Shaping an antibody Fv against a DUF4351 protein

Our target is the DUF4351 domain-containing protein from Planktothrix agardhii: MTQGRAEGRAEGRAEGRAEGRAEGIEIGQINLIKRQLKRQLGELNQSIEDSLSQLSSEQLSALAEAIFDFSSVGDLSSWLETNCPS

Our starting Fv, numbered sequentially along each chain, is: VH: QVQLKESGPGILQPSQTLSLTCSFSGFSLDDDYASISWIRQPSGKGLEWLAHILSDGDEYYNPSLKSRLKISKDTSNNQVFLKITSVDTADTATYYCVQDAMNYWGQGTSVTVSS VL: DIVLTQSPGSLAVSLGQRATISCRASESLLGKKYILLHWYQQKPGQPPKLLIYRASTRASGIPDRFSGSGSRTDFTLTINPVEADDVATYYCQQFRGSSDTFGAGTKLEIK

Here is the predicted structure of the unmutated complex.
């Protein structure tokens, strides 16, 4: 885009910052939960990672409370099937 | 699980530099969309945003205060810092650090600039 | 800076009634994809707590008696029904501009 003059770039950067902050609430929650799950249960396969990325804010909050009871990836998979059927 | 905690000098004199530390756990500034803001609130008054640092290191400042502010980070130690130079009594407030678009707040640290 | 004007500065509402809090922005808060406004609740001695993000989406754990609505510059936080636990100061925040700004706050009391 040749409207990349300094004025256009500054406007695009400010818009991207604001939109990224608006989007980041849910994405940040997903990233935090994934980090905790990996610490607790080990590596997660892509299917589980994809399922986690689809959770709503309310589902993520419920997962954050449930995570303390998980002992295995199987517990996580069961929780996802029960609470997030799709 | 996510926690942020502010620390600072409590009391300082006019013309000194206020140094604040935000220590956090439960996330990393390497995470996508991770960012930390500093916000202050004088007693009985409203909220004022000061500065914001993103995971990529980009820094943003309140333009009315920009000449006095410096935000920085130490990602490996999970800390973010704010310095405010040349303080006066108008800088007396509770200072908060905040993560994830203002979703996770520290409890705040009180700073008094005594006359 | 984008100025946010909250009204009223304070209100007293009977338990079980509706409270309506207004936030008016000096410029449109409609971004490319999102409305760039949040609502917060703050009780004395505590940090603010996110209630509503992106004008109308309730944050996690927030009861459905809190709702947000708004157009480009005119936004409303509604609490219906008001309960005793809702005594607090409420702030709107914009993050569309190059810097964040907050409204001056609206103090809610029980009549």
């Amino acid at each position: 885009m040749t409207q990349g003059r300094a004025e256009g770039r500054a406007e695009g950067r400010a818009e991207g910052r604001a939109e990224g902050r608006a989007e980041g609430i849910e994405i940040g929650q997903i990233n935090l939960i994934k980090r905790q799950l990996k610490r607790q249960l080990g590596e997660l396969n892509q299917s589980i990672e994809d399922s986690l990325s689809q959770l709503s804010s309310e589902q993520l909050s419920a997962l954050a409370e449930a995570i303390f009871d998980f002992s295995s990836v199987g517990d996580l998979s069961s929780w996802l099937e029960t609470n997030c059927p799709s | 699980q996510v926690q942020l905690k502010e620390s600072g000098p409590g009391i300082l004199q006019p013309s000194q530099t206020l140094s604040l530390t935000c220590s956090f756990s439960g996330f990393s500034l390497d995470d996508d969309y991770a960012s930390i803001s500093w916000i202050r609130q004088p007693s009985g008054k409203g909220l004022e945003w000061l500065a914001h640092i993103l995971s990529d290191g980009d820094e943003y400042y309140n333009p009315s205060l920009k000449s006095r502010l410096k935000i920085s980070k130490d990602t490996s130690n999970n800390q973010v810092f704010l310095k405010i130079t040349s303080v006066d009594t108008a800088d007396t407030a509770t200072y908060y650090c905040v993560q994830d678009a203002m979703n996770y707040w520290g409890q705040g640290t009180s700073v008094t600039v005594s006359s | 800076d984008i100025v946010l004007t909250q009204s009223p500065g304070s209100l007293a509402v009977s338990l079980g009634q509706r409270a309506t809090i207004s936030c008016r922005a000096s410029e449109s808060l409609l971004g490319k994809k999102y409305i760039l406004l949040h609502w917060y609740q703050q009780k004395p001695g505590q940090p603010p707590k996110l209630l509503i993000y992106r004008a109308s989406t309730r944050a996690s754990g927030i009861p459905d008696r809190f709702s947000g609505s708004g157009s480009r510059t005119d936004f409303t936080l509604t609490i219906n029904p008001v309960e005793a636990d809702d005594v607090a100061t409420y702030y709107c925040q914009q993050f569309r501009g190059s810097s964040d700004t907050f409204g001056a706050g609206t103090k809610l009391e029980i009549k």

Every structure and every verdict on binding here comes from computation, not from experiment.

We begin with heavy-chain D32Q and light-chain Y34I. Relative to the starting design, our template until something outperforms it, they weaken the predicted association. Heavy-chain D32 has no consistent partner, whereas light-chain Y34 rests against target A22 and E23 and hydrogen-bonds to E19 through its backbone. The mutant cannot be placed reliably, so the lost ring is only a suspect.

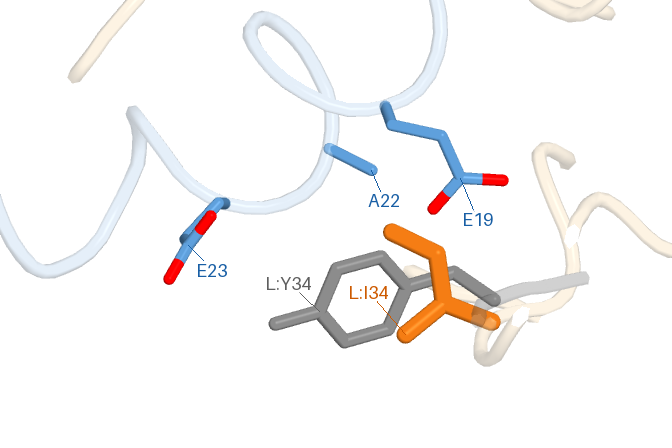
Light-chain Y34I overlaid on the template's pose, with the old side chain gray, the new one orange, and target E19, A22 and E23 blue. Throughout, dashed lines are the polar contacts of just the one model drawn; only those that persist from model to model count as bonds in the text.

Applied to the template, heavy-chain D32N with light-chain Y53F is predicted to disfavor binding. Light-chain Y53 lies against target I25 and E26 and hydrogen-bonds to E26. Phenylalanine lacks its hydroxyl, which may matter, but with two substitutions and no trustworthy pose we cannot tell.

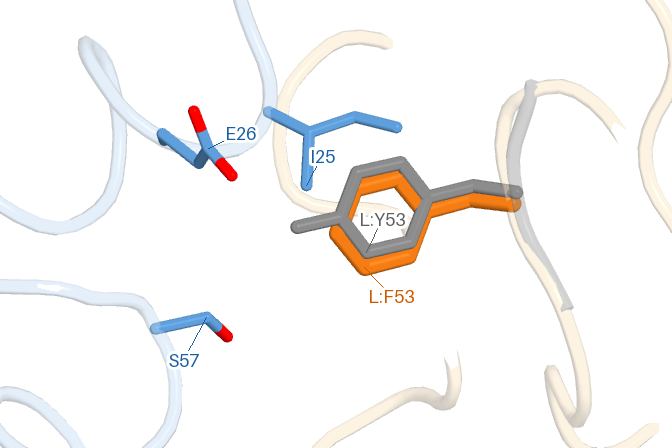
Light-chain Y53F overlaid on the template's pose, beside target I25, E26 and S57.

Heavy-chain H52W with light-chain L36H is expected to leave the Fv binding about as tightly. The tryptophan still touches target R17, but gives up the hydrogen bond to it and the packing against R21. The new light-chain histidine keeps target A18 and adds a hydrogen bond to E19. Gains and losses may cancel, and the template stays.

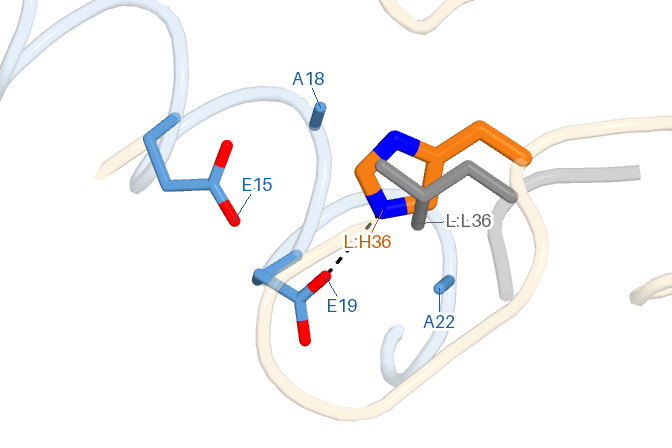
Light-chain L36H with target E15, A18, E19 and A22.

Relative to the template, light-chain G31L and R54V strengthen the predicted association. Where glycine only grazes target E19, leucine covers E15, A18 and E19, about a turn of helix. Valine, meanwhile, surrenders arginine's salt bridge to target E26 and its hydrogen bond to the A22 backbone. The pose shifts too, letting heavy-chain Y33 hydrogen-bond to target N31. Leucine filling the space over a small alanine is a plausible explanation, though we cannot separate the two substitutions. Both enter the template.

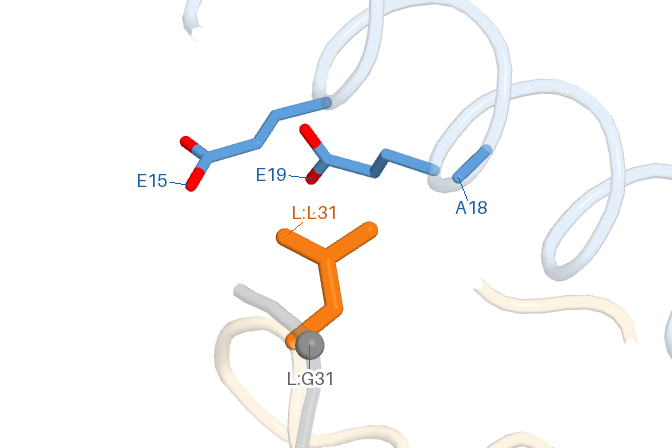
Light-chain G31L with target E15, A18 and E19, the earlier binder overlaid on the new pose.

Applied to this new template, heavy-chain Y33E with light-chain Y53H is computed to disfavor binding. The heavy-chain tyrosine covers target G24, I27 and G28, and the light-chain one meets I25 and Q29. Glycines leave a flat patch on a helix that suits a broad ring, so glutamate may fit poorly. That remains an inference, since the mutant's placement is uncertain.

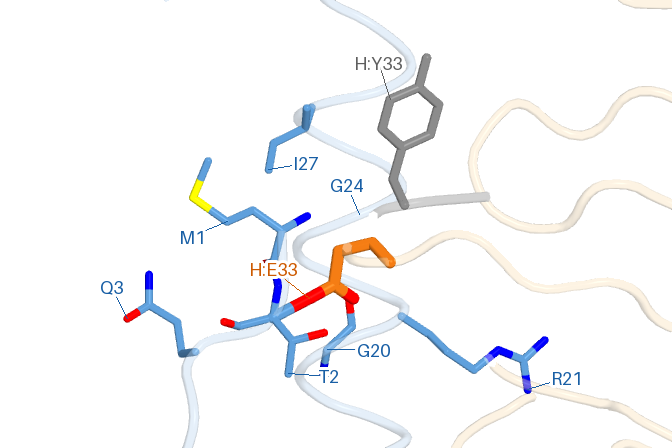
Heavy-chain Y33E with target residues including G20, R21, G24 and I27.

Heavy-chain G26F and Y33R, together with light-chain Y34T and Y53A, are expected to leave the Fv binding far less tightly. Three interface tyrosines disappear at once, including light-chain Y34, which now spans target A22, E23 and E26. Heavy-chain G26, whose backbone hydrogen-bonds to target R35, becomes bulky. No dependable pose emerges, and lost aromatic packing is a reasonable guess at why.

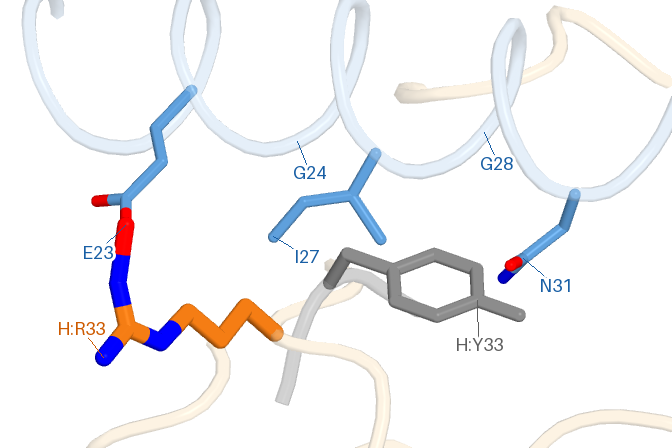
Heavy-chain Y33R with target E23, G24, I27, G28 and N31.

Compared with the template, heavy-chain Y33M and light-chain Y34F weaken the modelled association. Methionine keeps target G24 and I27 but loses G28 and the hydrogen bond to N31. Phenylalanine preserves the old packing and adds target E19, but cannot hydrogen-bond to E26. Much of the packing survives, which suggests that the polar tip of one or both tyrosines contributes.

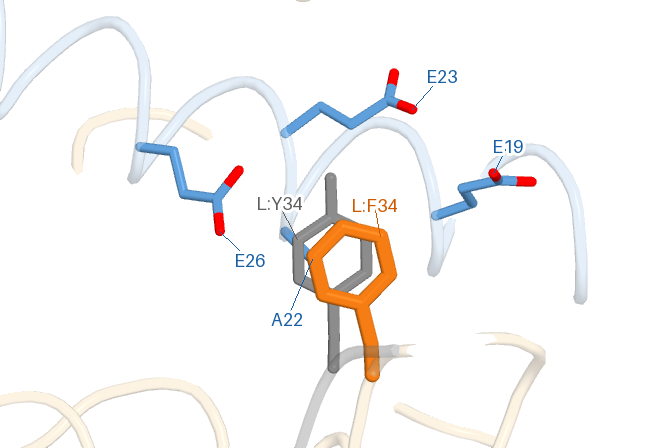
Light-chain Y34F with target E19, A22, E23 and E26.

On the same template, light-chain F95R is predicted to be roughly binding-neutral. Phenylalanine leans on target R21 and I25; arginine keeps only R21 and brings like charges together. However, heavy-chain D100 gains a salt bridge to that same target arginine, perhaps offsetting the cost. The substitution is not carried forward.

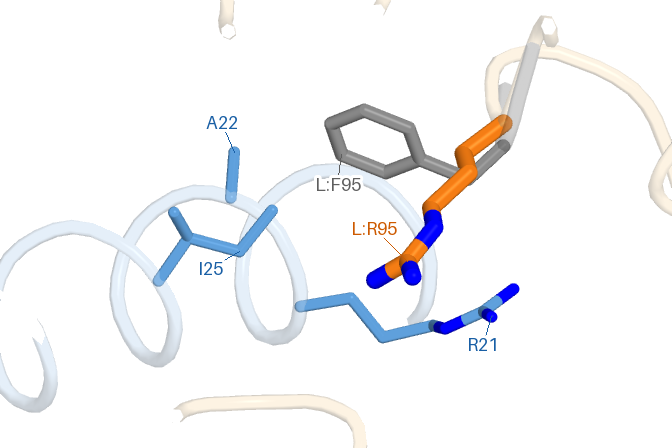
Light-chain F95R with target R21, A22 and I25.

Light-chain S60F is expected to leave the Fv binding more tightly. Serine offers a hydrogen bond to target Q36. Phenylalanine instead nestles among target L32, I33, Q36 and A64, while its backbone hydrogen-bonds to Q29. This is a lone substitution, so we can give it the credit, and the likely reason is that the ring buries a largely hydrophobic patch that serine is too small to cover. It joins the template.

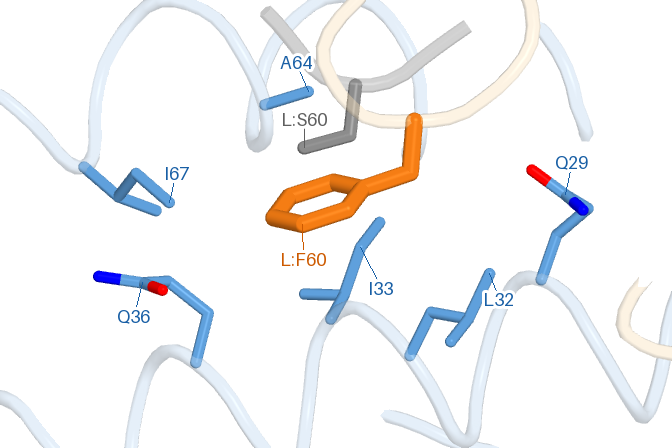
Light-chain S60F with target Q29, L32, I33, Q36, A64 and I67.

Relative to that template, light-chain R58K and S99D do not appreciably alter the predicted association. Lysine drops arginine's salt bridge to target E65, and aspartate, like the serine before it, merely brushes target R17. The bridge seems dispensable, and an opposite charge nearby does not guarantee a new one. We keep the template.

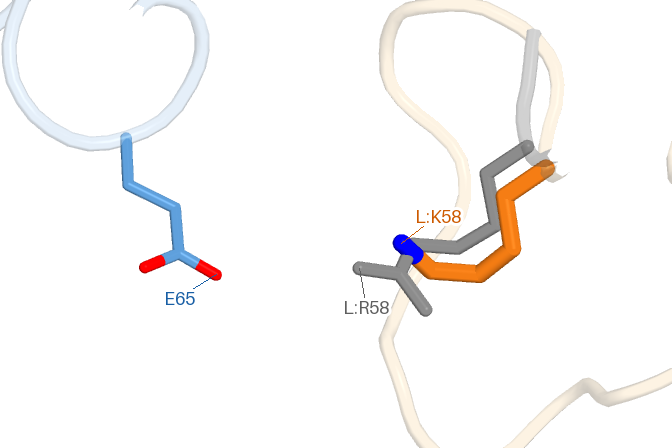
Light-chain R58K with target E65.

Applied together, heavy-chain D58E and light-chain L31G, F60S and F95P strongly disfavor predicted binding. The heavy-chain salt bridge to target R13 vanishes. In the light chain, glycine abandons leucine's packing around target E15 and A18, serine keeps Q29 and L32 but loses I33, Q36 and A64, and proline only skims A18 and R21. Packing thins at several sites, which probably explains the size of the drop.

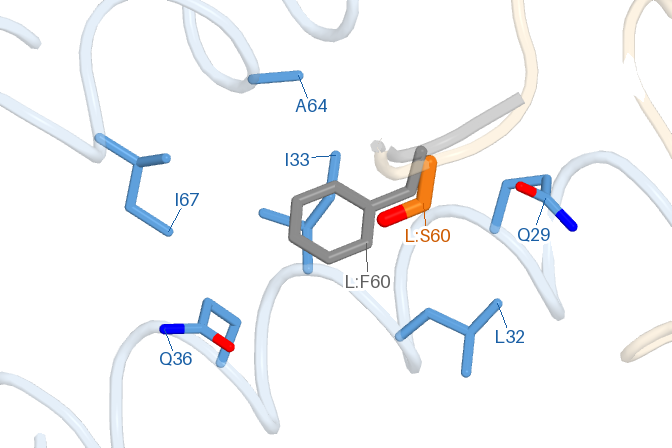
Light-chain F60S with target Q29, L32, I33, Q36 and A64.

Heavy-chain D58E with only light-chain F60S is expected to leave the Fv binding less tightly than the template. Again the bridge to target R13 goes, and serine trades the hydrophobic patch for a hydrogen bond to target Q36. The decline is smaller than in the previous mutant, implying that light-chain L31G, F95P or both do additional harm there.

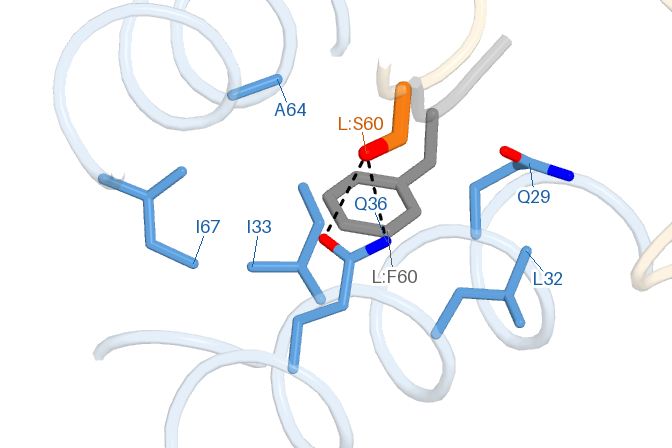
Light-chain F60S in the double mutant, with target L32, I33, Q36 and A64.

Relative to the template, heavy-chain Y60F, D100E, A101E and M102F strengthen the computed association. Taking these heavy-chain residues in turn, F60 keeps target R17 and adds R13. E100, one methylene longer than aspartate, turns a glancing contact with target R21 into a salt bridge. E101 sits against target G24, as alanine does. F102 reaches target G28, L32 and R35, where methionine meets G28 and N31. Better charge pairing and broader packing could both contribute, and all four substitutions go forward together.

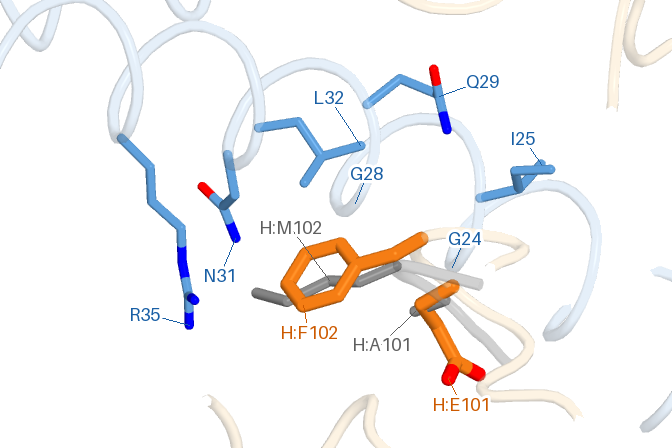
Heavy-chain M102F and A101E with target residues including G24, G28, N31, L32 and R35.

Applied to the updated template, light-chain V54H and T57S are predicted to favor binding. Valine hardly reaches target A22, but histidine hydrogen-bonds to its backbone and lies against A22, I25 and E26. The new serine hydrogen-bonds to target S57, which threonine simply touches. Light-chain Y34 loses its hydrogen bond to target E26, apparently an affordable price. Either substitution could drive the gain, and the template takes both.

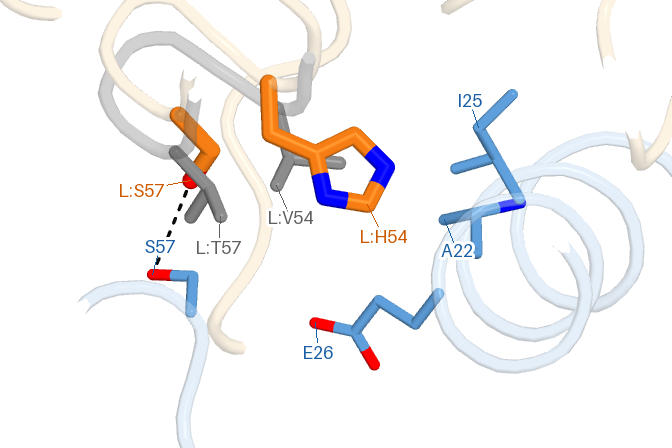
Light-chain V54H and T57S with target A22, I25, E26 and S57.

Light-chain Y53V is expected to leave the Fv binding far less tightly. Tyrosine at this framework position contacts target I25 and Q29, while valine reaches only Q29. Next door, light-chain H54 loses its hydrogen bond to target A22 and its packing against E26. So the tyrosine may both cover the helix and position its neighbor, jobs that a short, branched side chain would do poorly.

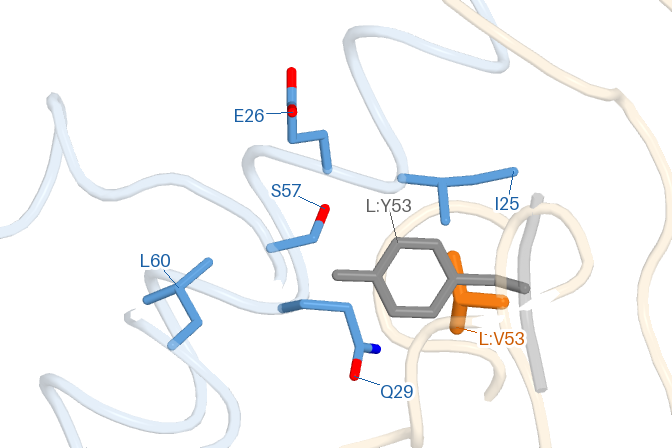
Light-chain Y53V with target I25, E26, Q29, S57 and L60.

Compared with the template, heavy-chain E101A and light-chain D100E weaken the predicted association. Alanine retains target G24 and even adds a backbone hydrogen bond with I25, and the light-chain glutamate preserves the salt bridges to target R17 and R21. These local contacts do not explain the result. Others rearrange, with heavy-chain G26 letting go of target R35 and heavy-chain W49 of target R17, but the cause remains open.

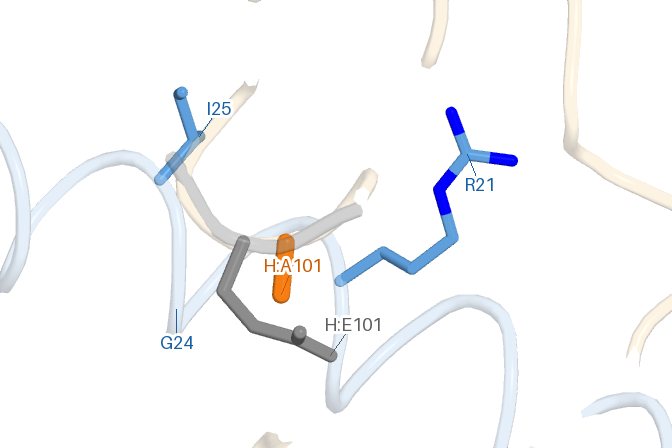
Heavy-chain E101A with target R21, G24 and I25, the earlier binder overlaid on the new pose.

Applied to the template, light-chain H54K disfavors modelled binding. Lysine keeps the hydrogen bond to the target's A22 backbone and the packing against A22 and I25, and exchanges packing on E26 for a salt bridge. A compact ring may serve better here than a flexible, charged chain that is costly to immobilize and strip of water. Recall that the original arginine also bridges to target E26, and that a mutant replacing it comes out ahead.

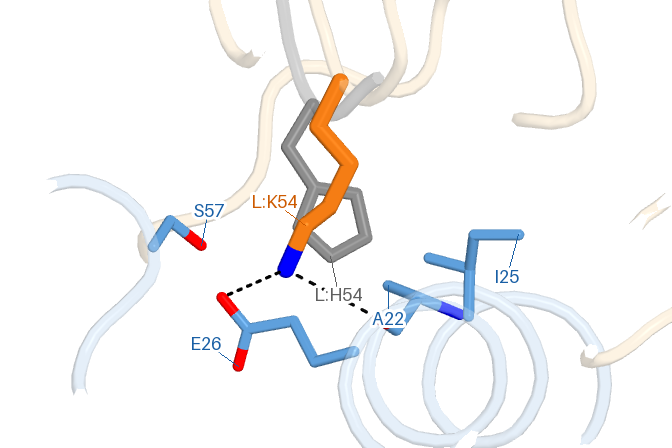
Light-chain H54K with target A22, I25, E26 and S57.

Heavy-chain F102W with light-chain L36V, S98L and D100E is expected to leave the Fv binding less tightly. Tryptophan, despite its size, keeps only target G28, losing N31, L32 and R35. Valine falls away from target A18, leucine trades a backbone hydrogen bond to R17 for contact with A14, and glutamate bridges to R21 but no longer to R17. Any of these losses could be responsible.

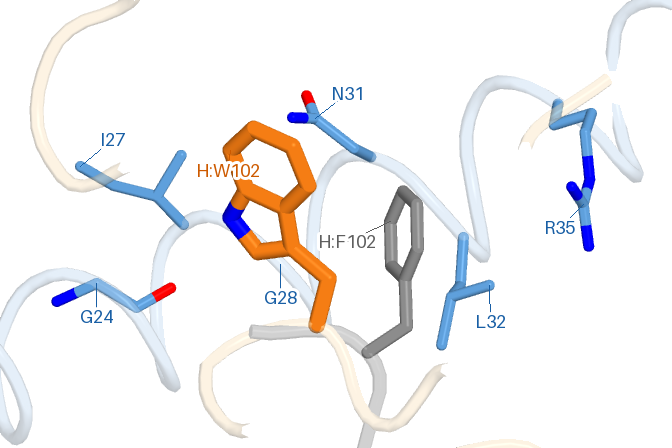
Heavy-chain F102W with target residues including G28, N31, L32 and R35.

The best design overall therefore carries heavy-chain Y60F, D100E, A101E and M102F with light-chain G31L, R54H (by way of valine), T57S and S60F. It has a confidently modelled interface and is predicted to bind far better than the starting Fv.

Here is its sequence: VH: QVQLKESGPGILQPSQTLSLTCSFSGFSLDDDYASISWIRQPSGKGLEWLAHILSDGDEFYNPSLKSRLKISKDTSNNQVFLKITSVDTADTATYYCVQEEFNYWGQGTSVTVSS VL: DIVLTQSPGSLAVSLGQRATISCRASESLLLKKYILLHWYQQKPGQPPKLLIYHASSRAFGIPDRFSGSGSRTDFTLTINPVEADDVATYYCQQFRGSSDTFGAGTKLEIK

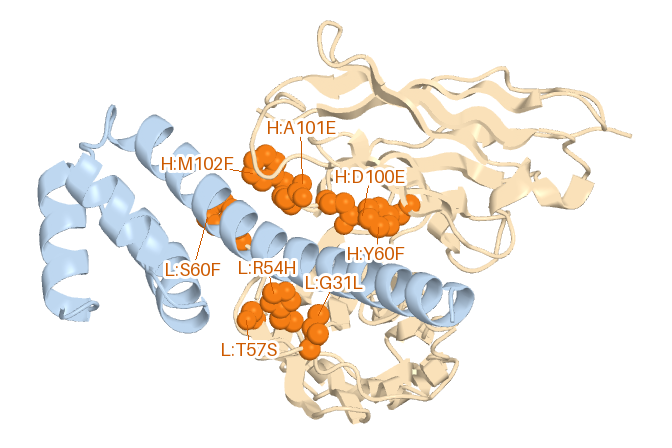
The whole final complex, with the target pale blue, the binder pale orange and side chains that differ from the start as orange spheres.

So what does this target want? The predictions favor broad side chains laid over the alanines, glycines and isoleucines of its helical surface: tyrosines at heavy-chain 33 and light-chain 34 and 53, leucine at light-chain 31, and histidine at light-chain 54. They favor phenylalanine at light-chain 60 against target L32, I33 and A64, with heavy-chain F102 also reaching L32. In the preferred design, light-chain D100 and heavy-chain E100 supply acids for the target's R17 and R21 patch, while light-chain K32 and R96 answer target E19 and E15. The evidence is cleanest at light-chain 53, 54 and 60, where single substitutions isolate the effect; the rest comes from combined changes or modelled contacts alone.

The predictions argue against replacing the interface tyrosines, shrinking the hydrophobic anchors, or trading the light-chain H54 ring for lysine. Extra bulk or an extra salt bridge is not enough in itself: what they favor is a side chain that fits the helix closely.